# Side-chain replacements in a minibinder against a phage head completion protein

The target is a phage head completion protein from Eubacteriales, or possibly one domain of it.

Target sequence: MRLRNLKAYTLYKAKYVLDDERNQVLDGYEEIAHIYADIQPCKGEVKVQLYGKEITKYLTVYMNIQEGVEEGLYIEANGKYYEIQAIEKWQTHMRFDIKVVV

Starting minibinder, 69 residues: SREEVAERLQMTANLLRNMASEPGSITRAELEEDLDYLRRAARKHGISPAFLRELDDIRAEFMAVVAAQ

The two are predicted to dock like this:
């Protein structure tokens, strides 16, 4: 883990609407906050054991604790949206993986 | 600008201090590597000696946390 590139990112909530068959369909993303984080490729032996071949679909986020950052929200990075996975919260900071949305 | 670099380095140092203050959050090897990066960047860009002393304080805080375990 190498904290070298803290940057501003935007936090999003997914918006859904119902189609004619009453299925929820994604209707875009609503910006809800700005965050400062270091986002890196997901790697390391523990993560390889956890994700296997899918590890390339994940990034790891390091940031200070900020209210409103929750599992199931989205971060835009590198022109793609990523869904926040389970959050490891420490007393003063948090880390979590994010998964690319296809 | 030097001011923009100083702000980015300070934000990184603040996060590193928080990680260093919590047992098991970061290894000593990870901490030393990040501190070395911050020192090199601070020297390269002429950042205040006070910032370099803050980095020494972060390391001291980490060592105290480890010793208490």
């Amino acid at each position: 883990m190498r904290l070298r590139n803290l940057k501003a990112y935007t936090l999003y909530k997914a918006k859904y609407v119902l189609d004619d068959e009453r299925n929820q369909v994604l209707d875009g993303y609503e910006e809800i906050a700005h965050i400062y984080a270091d986002i890196q490729p997901c790697k390391g032996e523990v993560k390889v054991q956890l994700y296997g071949k899918e590890i390339t679909k994940y990034l790891t986020v390091y940031m200070n604790i900020q209210e409103g950052v929750e599992e199931g929200l989205y971060i835009e990075a590198n022109g793609k949206y990523y869904e926040i996975q389970a959050i490891e919260k420490w007393q003063t900071h948090m880390r979590f993986d994010i998964k690319v949305v296809v | 600008s030097r001011e923009e670099v100083a702000e980015r380095l300070q934000m990184t140092a603040n996060l590193l201090r928080n990680m260093a203050s919590e047992p098991g959050s970061i290894t000593r090897a990870e901490l030393e590597e990040d501190l070395d990066y911050l020192r090199r960047a601070a020297r390269k860009h002429g950042i205040s000696p006070a910032f370099l002393r803050e980095l020494d304080d972060i390391r001291a805080e980490f060592m105290a946390v480890v010793a208490a375990q």

The target site considered here comprises the N-terminal loop from Met1 to Leu6, a loop from Trp90 to Thr92, and the strand residues Tyr36, Tyr62, Met63, Asn64, His93 and Arg95.

All structures and changes in binding described here are computed predictions, not laboratory measurements. Each variant carries replacements in the binder and is compared with the running best from which it derives. Initially this is the starting design, which has no reliable position on the target and thus no assignable contacts.

## 1. Position 19

The variant has glutamine in place of Met19, in the binder's first helix. The modelled interaction gets weaker. Glutamine is similar in length but polar, and with the binder still unplaced, no contact explains the decline.

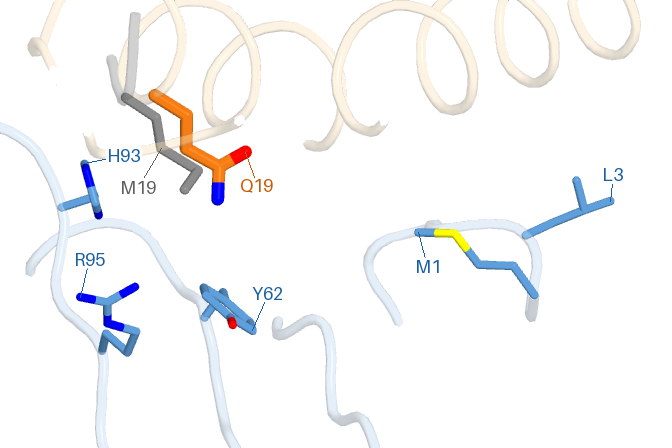
Glutamine in place of Met19 near target Met1, Leu3, Tyr62, His93 and Arg95, with the old side chain gray, the new one orange and target residues blue. Throughout, dashed lines are the polar contacts of just the one model drawn; the description keeps to bonds found in a majority of the models.

## 2. Positions 12, 23 and 34

Leucine stands in place of Thr12 in the first helix, phenylalanine in place of Pro23 in the loop, and leucine in place of Asp34 in the second helix. Together they weaken the modelled interaction. All three add hydrophobic surface, yet no dependable binding mode emerges.

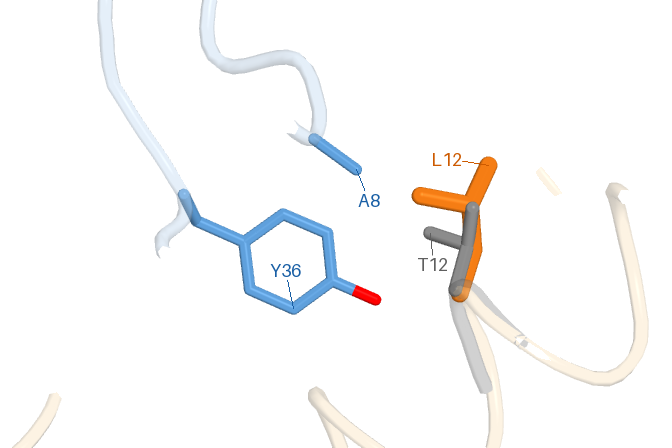
Leucine in place of Thr12 with target Ala8 and Tyr36, the old binder overlaid on the new pose.

## 3. Positions 14, 15 and 25

The first helix takes tyrosine in place of Asn14 and isoleucine in place of Leu15, while the loop takes aspartate in place of Ser25. The result is a weaker modelled interaction. The binder's position remains uncertain, and the effects of ring, branch and charge cannot be separated.

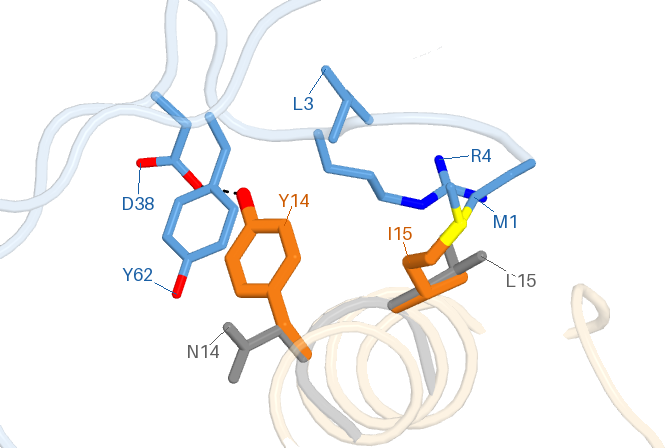
Tyrosine in place of Asn14 and isoleucine in place of Leu15 with target Met1, Leu3, Arg4, Asp38 and Tyr62, the old binder overlaid on the new pose.

## 4. Positions 19, 22 and 24

Aspartate in place of Met19 accompanies two loop replacements, leucine in place of Glu22 and threonine in place of Gly24. The modelled interaction weakens. A negative charge moves from loop to helix and a flexible glycine goes, but there is no trustworthy interface in which to judge either change.

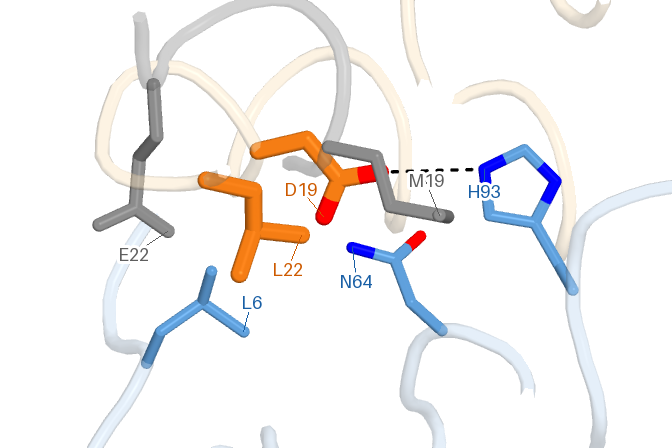
Aspartate in place of Met19 and leucine in place of Glu22 with target Leu6, Asn64 and His93, the old binder overlaid on the new pose.

## 5. Positions 11, 23 and 34

This variant has lysine in place of Met11 in the first helix, leucine in place of Pro23 and glutamine in place of Asp34. Its modelled interaction is weaker than the starting design's. The more positively charged binder still lacks a settled position, leaving the cause open.

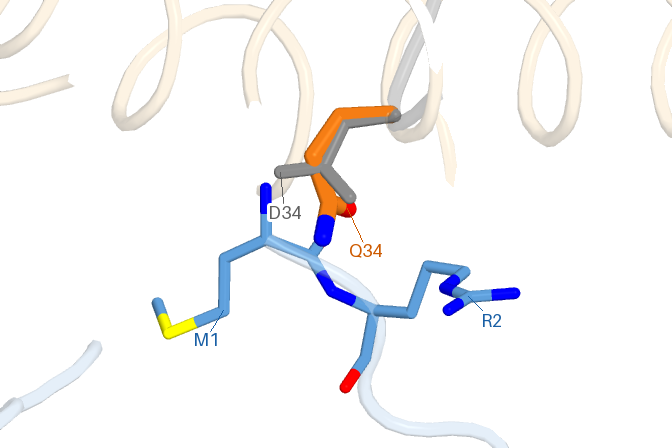
Glutamine in place of Asp34 with target Met1 and Arg2, the old binder overlaid on the new pose.

## 6. Positions 19, 33 and 34

Phenylalanine appears in place of both Met19 and Asp34, with leucine in place of Glu33 in the second helix. The modelled interaction becomes weaker. Exchanging acids and a flexible methionine for bulky nonpolar groups yields no credible docking.

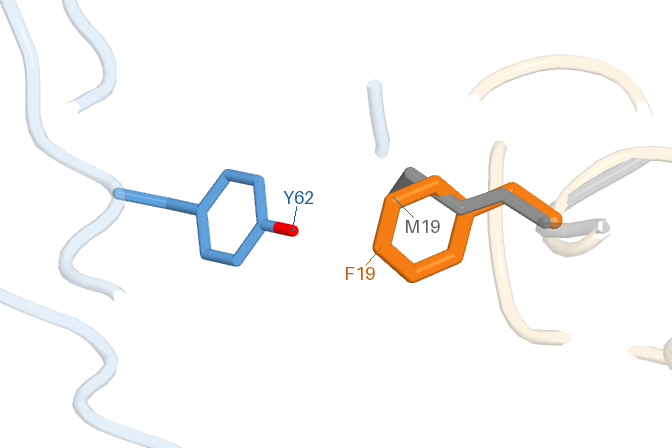
Phenylalanine in place of Met19 with target Tyr62, the old binder overlaid on the new pose.

## 7. Positions 15, 22 and 23

Here the binder carries isoleucine in place of Leu15, tyrosine in place of Glu22 and isoleucine in place of Pro23. A weaker modelled interaction follows. The loop is now more hydrophobic, but it has no reliable contacts to account for the result.

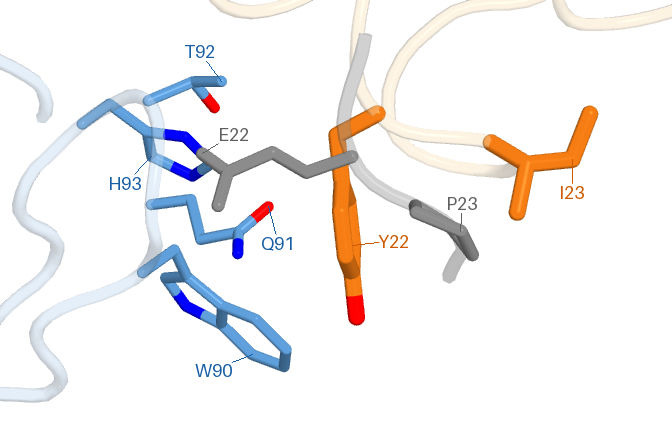
Tyrosine in place of Glu22 and isoleucine in place of Pro23 near target Trp90, Gln91, Thr92 and His93.

## 8. Position 22

The only replacement is asparagine in place of Glu22, which shortens the side chain and removes its charge. The modelled interaction gets weaker, so the starting design remains the running best. With neither binder firmly placed, it is unclear whether length or charge matters.

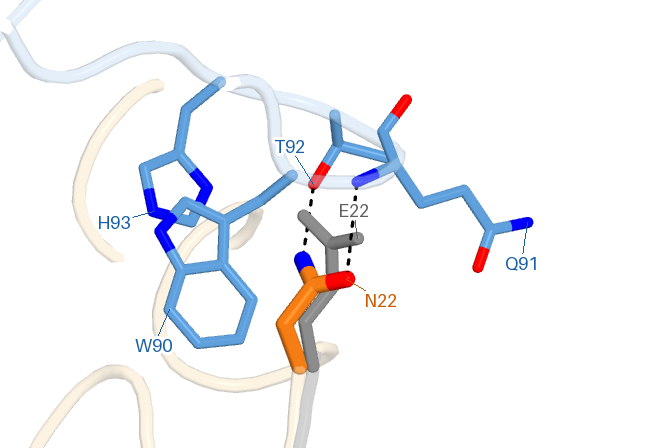
Asparagine in place of Glu22 near target Trp90, Gln91, Thr92 and His93.

## 9. Position 12

The first helix receives isoleucine in place of Thr12, a residue with no assignable contacts. The modelled interaction gets much stronger, and this variant becomes the running best.

The binder now has a defined position, with Ile12 resting against target Leu3, Arg4 and Asn5. Isoleucine keeps threonine's branching next to the backbone but exchanges the hydroxyl for hydrocarbon. It probably suits the leucine and the nonpolar parts of its neighbours, without the cost of burying a polar group. Leucine at this position, in variant 2, came with other replacements, so that result does not establish a need for isoleucine's particular shape.

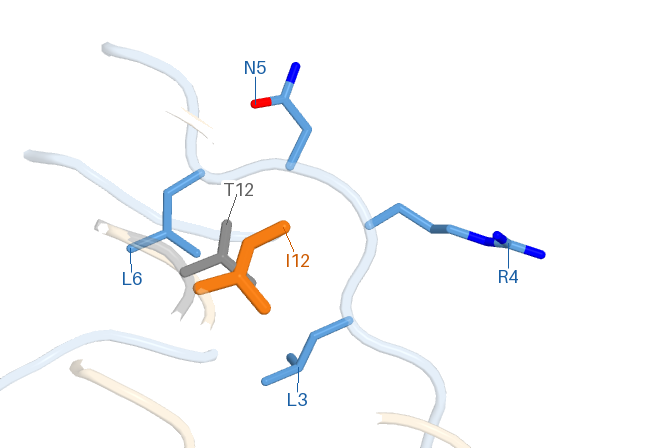
Isoleucine in place of Thr12 near target Leu3, Arg4, Asn5 and Leu6.

## 10. Position 14

With Ile12 carried forward, arginine is introduced in place of Asn14, which has no consistent contact with the target. The modelled interaction weakens, and the running best is unchanged.

Arg14 lies against target Asn64, and other contacts shift. Binder Ile12 gains target Leu6, binder Asn18 hydrogen-bonds to the backbone of target Thr92, and binder Glu33 forms a salt bridge with target Arg4. Meanwhile, binder Arg8 and Ile12 lose target Asn5, and binder Leu15 loses target Leu6. In this background, the lost packing may outweigh the new contacts.

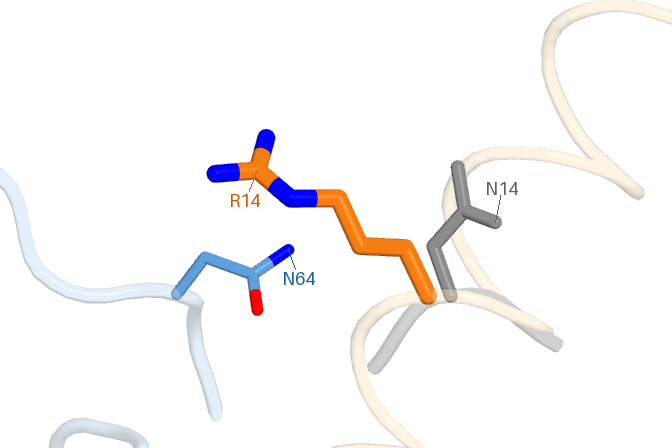
Arginine in place of Asn14 near target Asn64.

## 11. Positions 8, 14 and 34

This variant has serine in place of Arg8, arginine in place of Asn14 and asparagine in place of Asp34. In the running best, Arg8 leans on target Asn5, Asn14 has no lasting partner, and Asp34 sits against target Leu3 and hydrogen-bonds to its backbone. The modelled interaction becomes far stronger, and all three replacements join Ile12 in the running best.

Ser8 only grazes target Asn5, as Arg14 does target Asn64. Asn34 hydrogen-bonds to the backbone of both target Met1 and Leu3. An amide can donate as well as accept hydrogen bonds, which plausibly suits an exposed backbone, while losing Arg8 may ease crowding or repulsion near target Arg4. No single replacement can be credited, although arginine at position 14 was unfavorable alone, suggesting that the gain depends on at least one of the others.

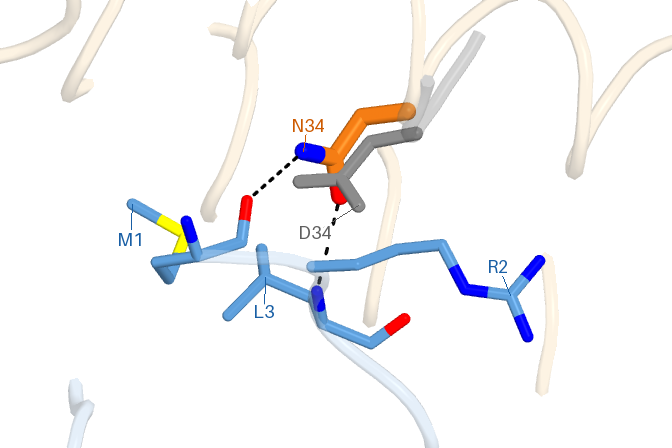
Asparagine in place of Asp34 near target Met1, Arg2 and Leu3.

## 12. Positions 15, 33 and 34

The replacements are glutamate in place of Leu15, valine in place of Glu33 and aspartate in place of Asn34. Leu15 nestles among target Leu3, Leu6, Tyr62, Met63 and Asn64, Glu33 lies against target Arg2, and Asn34 bonds to the backbone of target Met1 and Leu3. The modelled interaction gets much weaker.

The binder no longer docks reliably. Burying a charge in the largely hydrophobic surroundings of position 15 is a likely cause, especially as aspartate at position 34 allowed docking in variant 9, but the other replacements may contribute.

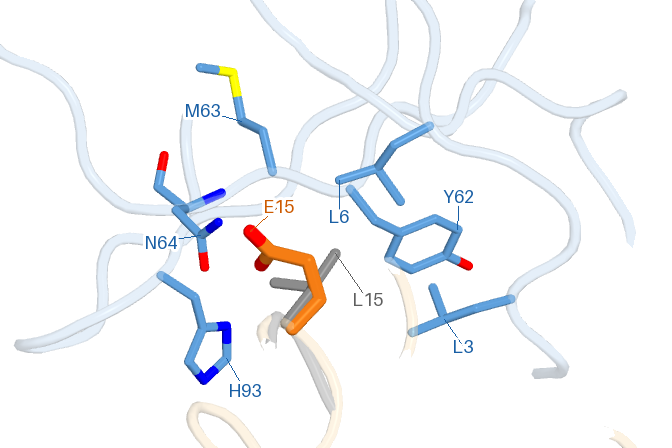
Glutamate in place of Leu15 with target Leu3, Leu6, Tyr62, Met63, Asn64 and His93, the variant overlaid on the earlier design's pose.

## 13. Positions 16, 18 and 22

The binder takes isoleucine in place of Leu16, glutamine in place of Asn18 and histidine in place of Glu22. Leu16 just brushes target Leu3. Asn18 hydrogen-bonds to target Asn64 and Thr92 and rests against Thr92 and His93. Glu22 lies along target Trp90, Gln91 and Thr92, hydrogen-bonding to the backbone of the latter two and to the threonine side chain. A far weaker modelled interaction results.

The binder adopts a different position, with Ile16 against target Tyr36 and neither Gln18 nor His22 holding a regular contact. The original hydrogen bonds probably depend on asparagine's short reach and glutamate's carboxylate, though this variant cannot distinguish their contributions.

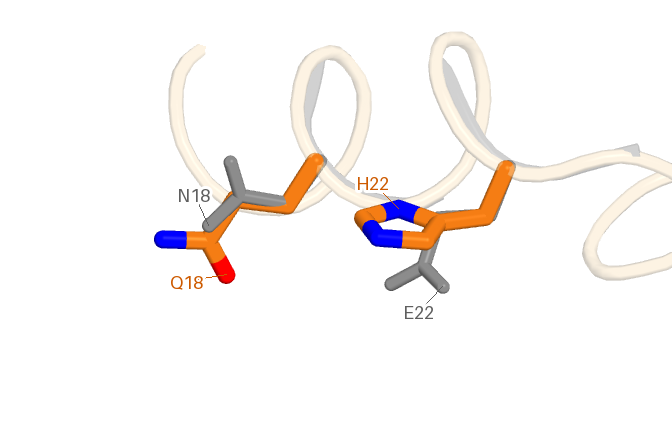
Glutamine in place of Asn18 and histidine in place of Glu22, the old binder overlaid on the new pose, with no target residue near enough to draw.

## 14. Positions 14, 30 and 33

Threonine stands in place of Arg14, leucine in place of Glu30 and glutamine in place of Glu33. Arg14 has only a glancing contact with target Asn64, while in the second helix Glu30 hydrogen-bonds to the backbone of target Met1 and Glu33 adjoins target Arg2. The modelled interaction weakens sharply.

No dependable docking remains. Leucine's side chain cannot make Glu30's hydrogen bond, and removing both acids may reduce attraction to the target's positively charged N-terminal segment.

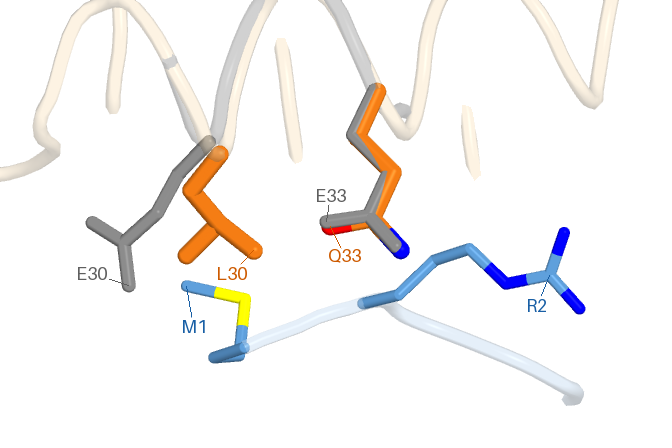
Leucine in place of Glu30 and glutamine in place of Glu33 with target Met1 and Arg2, the variant overlaid on the earlier design's pose.

## 15. Positions 23, 26 and 33

The loop has methionine in place of Pro23 and valine in place of Ile26, and the second helix has leucine in place of Glu33. Pro23 skims target Trp90, Ile26 presses against target Met1, and Glu33 lies beside target Arg2. The modelled interaction is much weaker than that of the running best.

Met23 still skims target Trp90 and Leu33 still lies against target Arg2, while the shorter Val26 only just reaches target Met1 and Arg95. These modest differences do not fully explain so large a decline. Looser packing, a more flexible loop and the missing negative charge may each play a part.

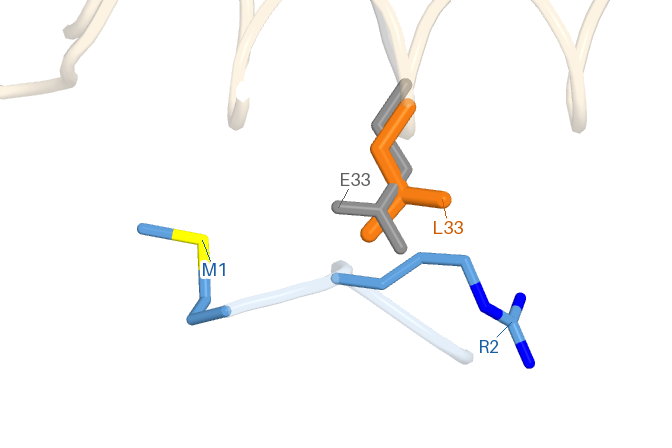
Leucine in place of Glu33 near target Met1 and Arg2.

## 16. Positions 11, 22 and 34

Glutamine in place of Met11 is combined with lysine in place of both Glu22 and Asn34. Met11 rests on target Leu6 and Tyr36, Glu22 grips the target loop from Trp90 to Thr92, and Asn34 bonds to the backbone of target Met1 and Leu3. The modelled interaction becomes far weaker.

The binder's position is now undefined. Glutamine makes a hydrophobic contact polar, and the lysine side chains cannot accept hydrogen bonds and add positive charge to a binder facing several arginines. Any of these changes could be responsible.

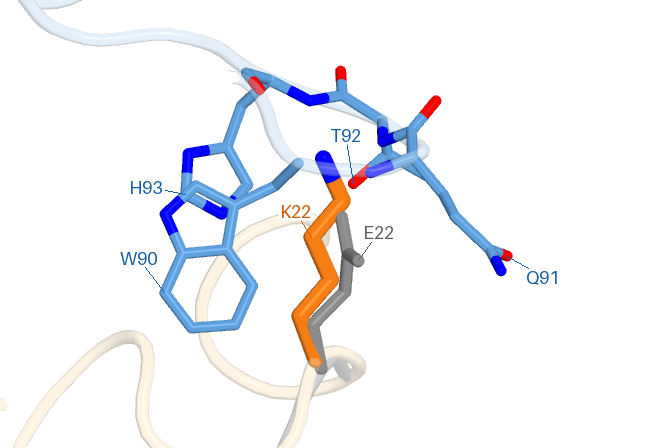
Lysine in place of Glu22 with target Trp90, Gln91, Thr92 and His93, the variant overlaid on the earlier design's pose.

## 17. Positions 8, 15 and 19

The first helix carries leucine in place of Ser8, isoleucine in place of Leu15 and alanine in place of Met19. Ser8 scarcely meets target Asn5, whereas Leu15 fits among target Leu3, Leu6, Tyr62, Met63 and Asn64, and Met19 among target Met1, Leu3, Tyr62 and His93. These replacements greatly weaken the modelled interaction.

The binder loses its defined position. Alanine probably leaves a cavity, isoleucine may fit poorly where leucine sat, and Leu8 could crowd the edge of the interface. Hydrophobic character alone appears insufficient without a matching size and shape.

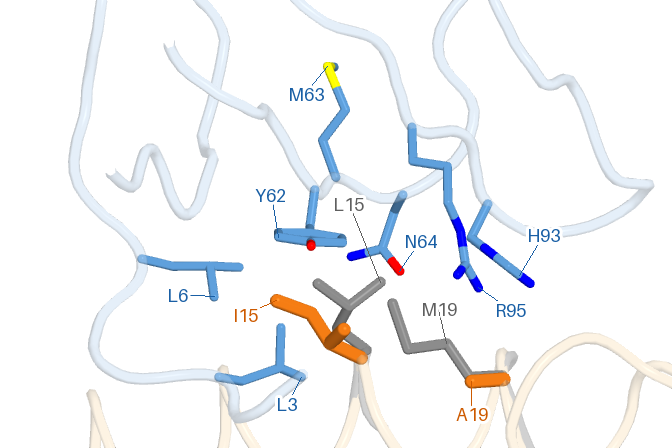
Isoleucine in place of Leu15 and alanine in place of Met19 with target Leu3, Leu6, Tyr62, Met63, Asn64, His93 and Arg95, the variant overlaid on the earlier design's pose.

## What the predictions favor on this target

The overall best is variant 11, which differs from the start by Ser8, Ile12, Arg14 and Asn34. Its modelled interaction is far stronger than the starting design's, and its interface is predicted with confidence.

Final sequence: SREEVAESLQMIARLLRNMASEPGSITRAELEENLDYLRRAARKHGISPAFLRELDDIRAEFMAVVAAQ

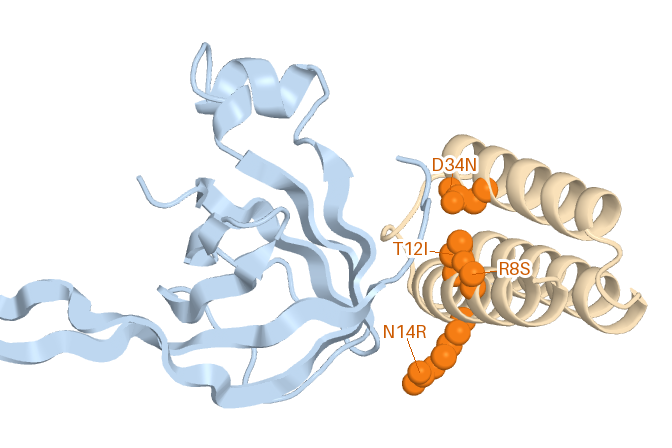
The whole final complex, with the target pale blue, the binder pale orange and the side chains that differ from the start as orange spheres.

The predictions favor a hydrophobic face on the binder's first helix, made of Met11, Ile12, Leu15 and Met19, covering target Leu3, Leu6, Tyr36 and Tyr62. Isoleucine at position 12 is the only replacement shown to help by itself. The other preferences are inferred largely from contacts and combined replacements.

Around this face, the models favor polar side chains of suitable reach. Binder Asn18 bonds to target Asn64 and Thr92, and binder Glu22 to target Gln91 and Thr92. Binder Ser25 rests on target Trp90 and hydrogen-bonds to target His93 and Arg95. At the target's N-terminus, binder Glu30 and Asn34 engage the backbone, with binder Ile26 against target Met1 and binder Glu33 beside target Arg2. Binder Ser8 and Arg14 are peripheral, and their individual value is uncertain.

The predictions argue against putting polar or charged groups into the hydrophobic face, shrinking or reshaping its side chains, and giving up the hydrogen-bonding groups at binder positions 18, 22, 30 and 34 or the acid at position 33.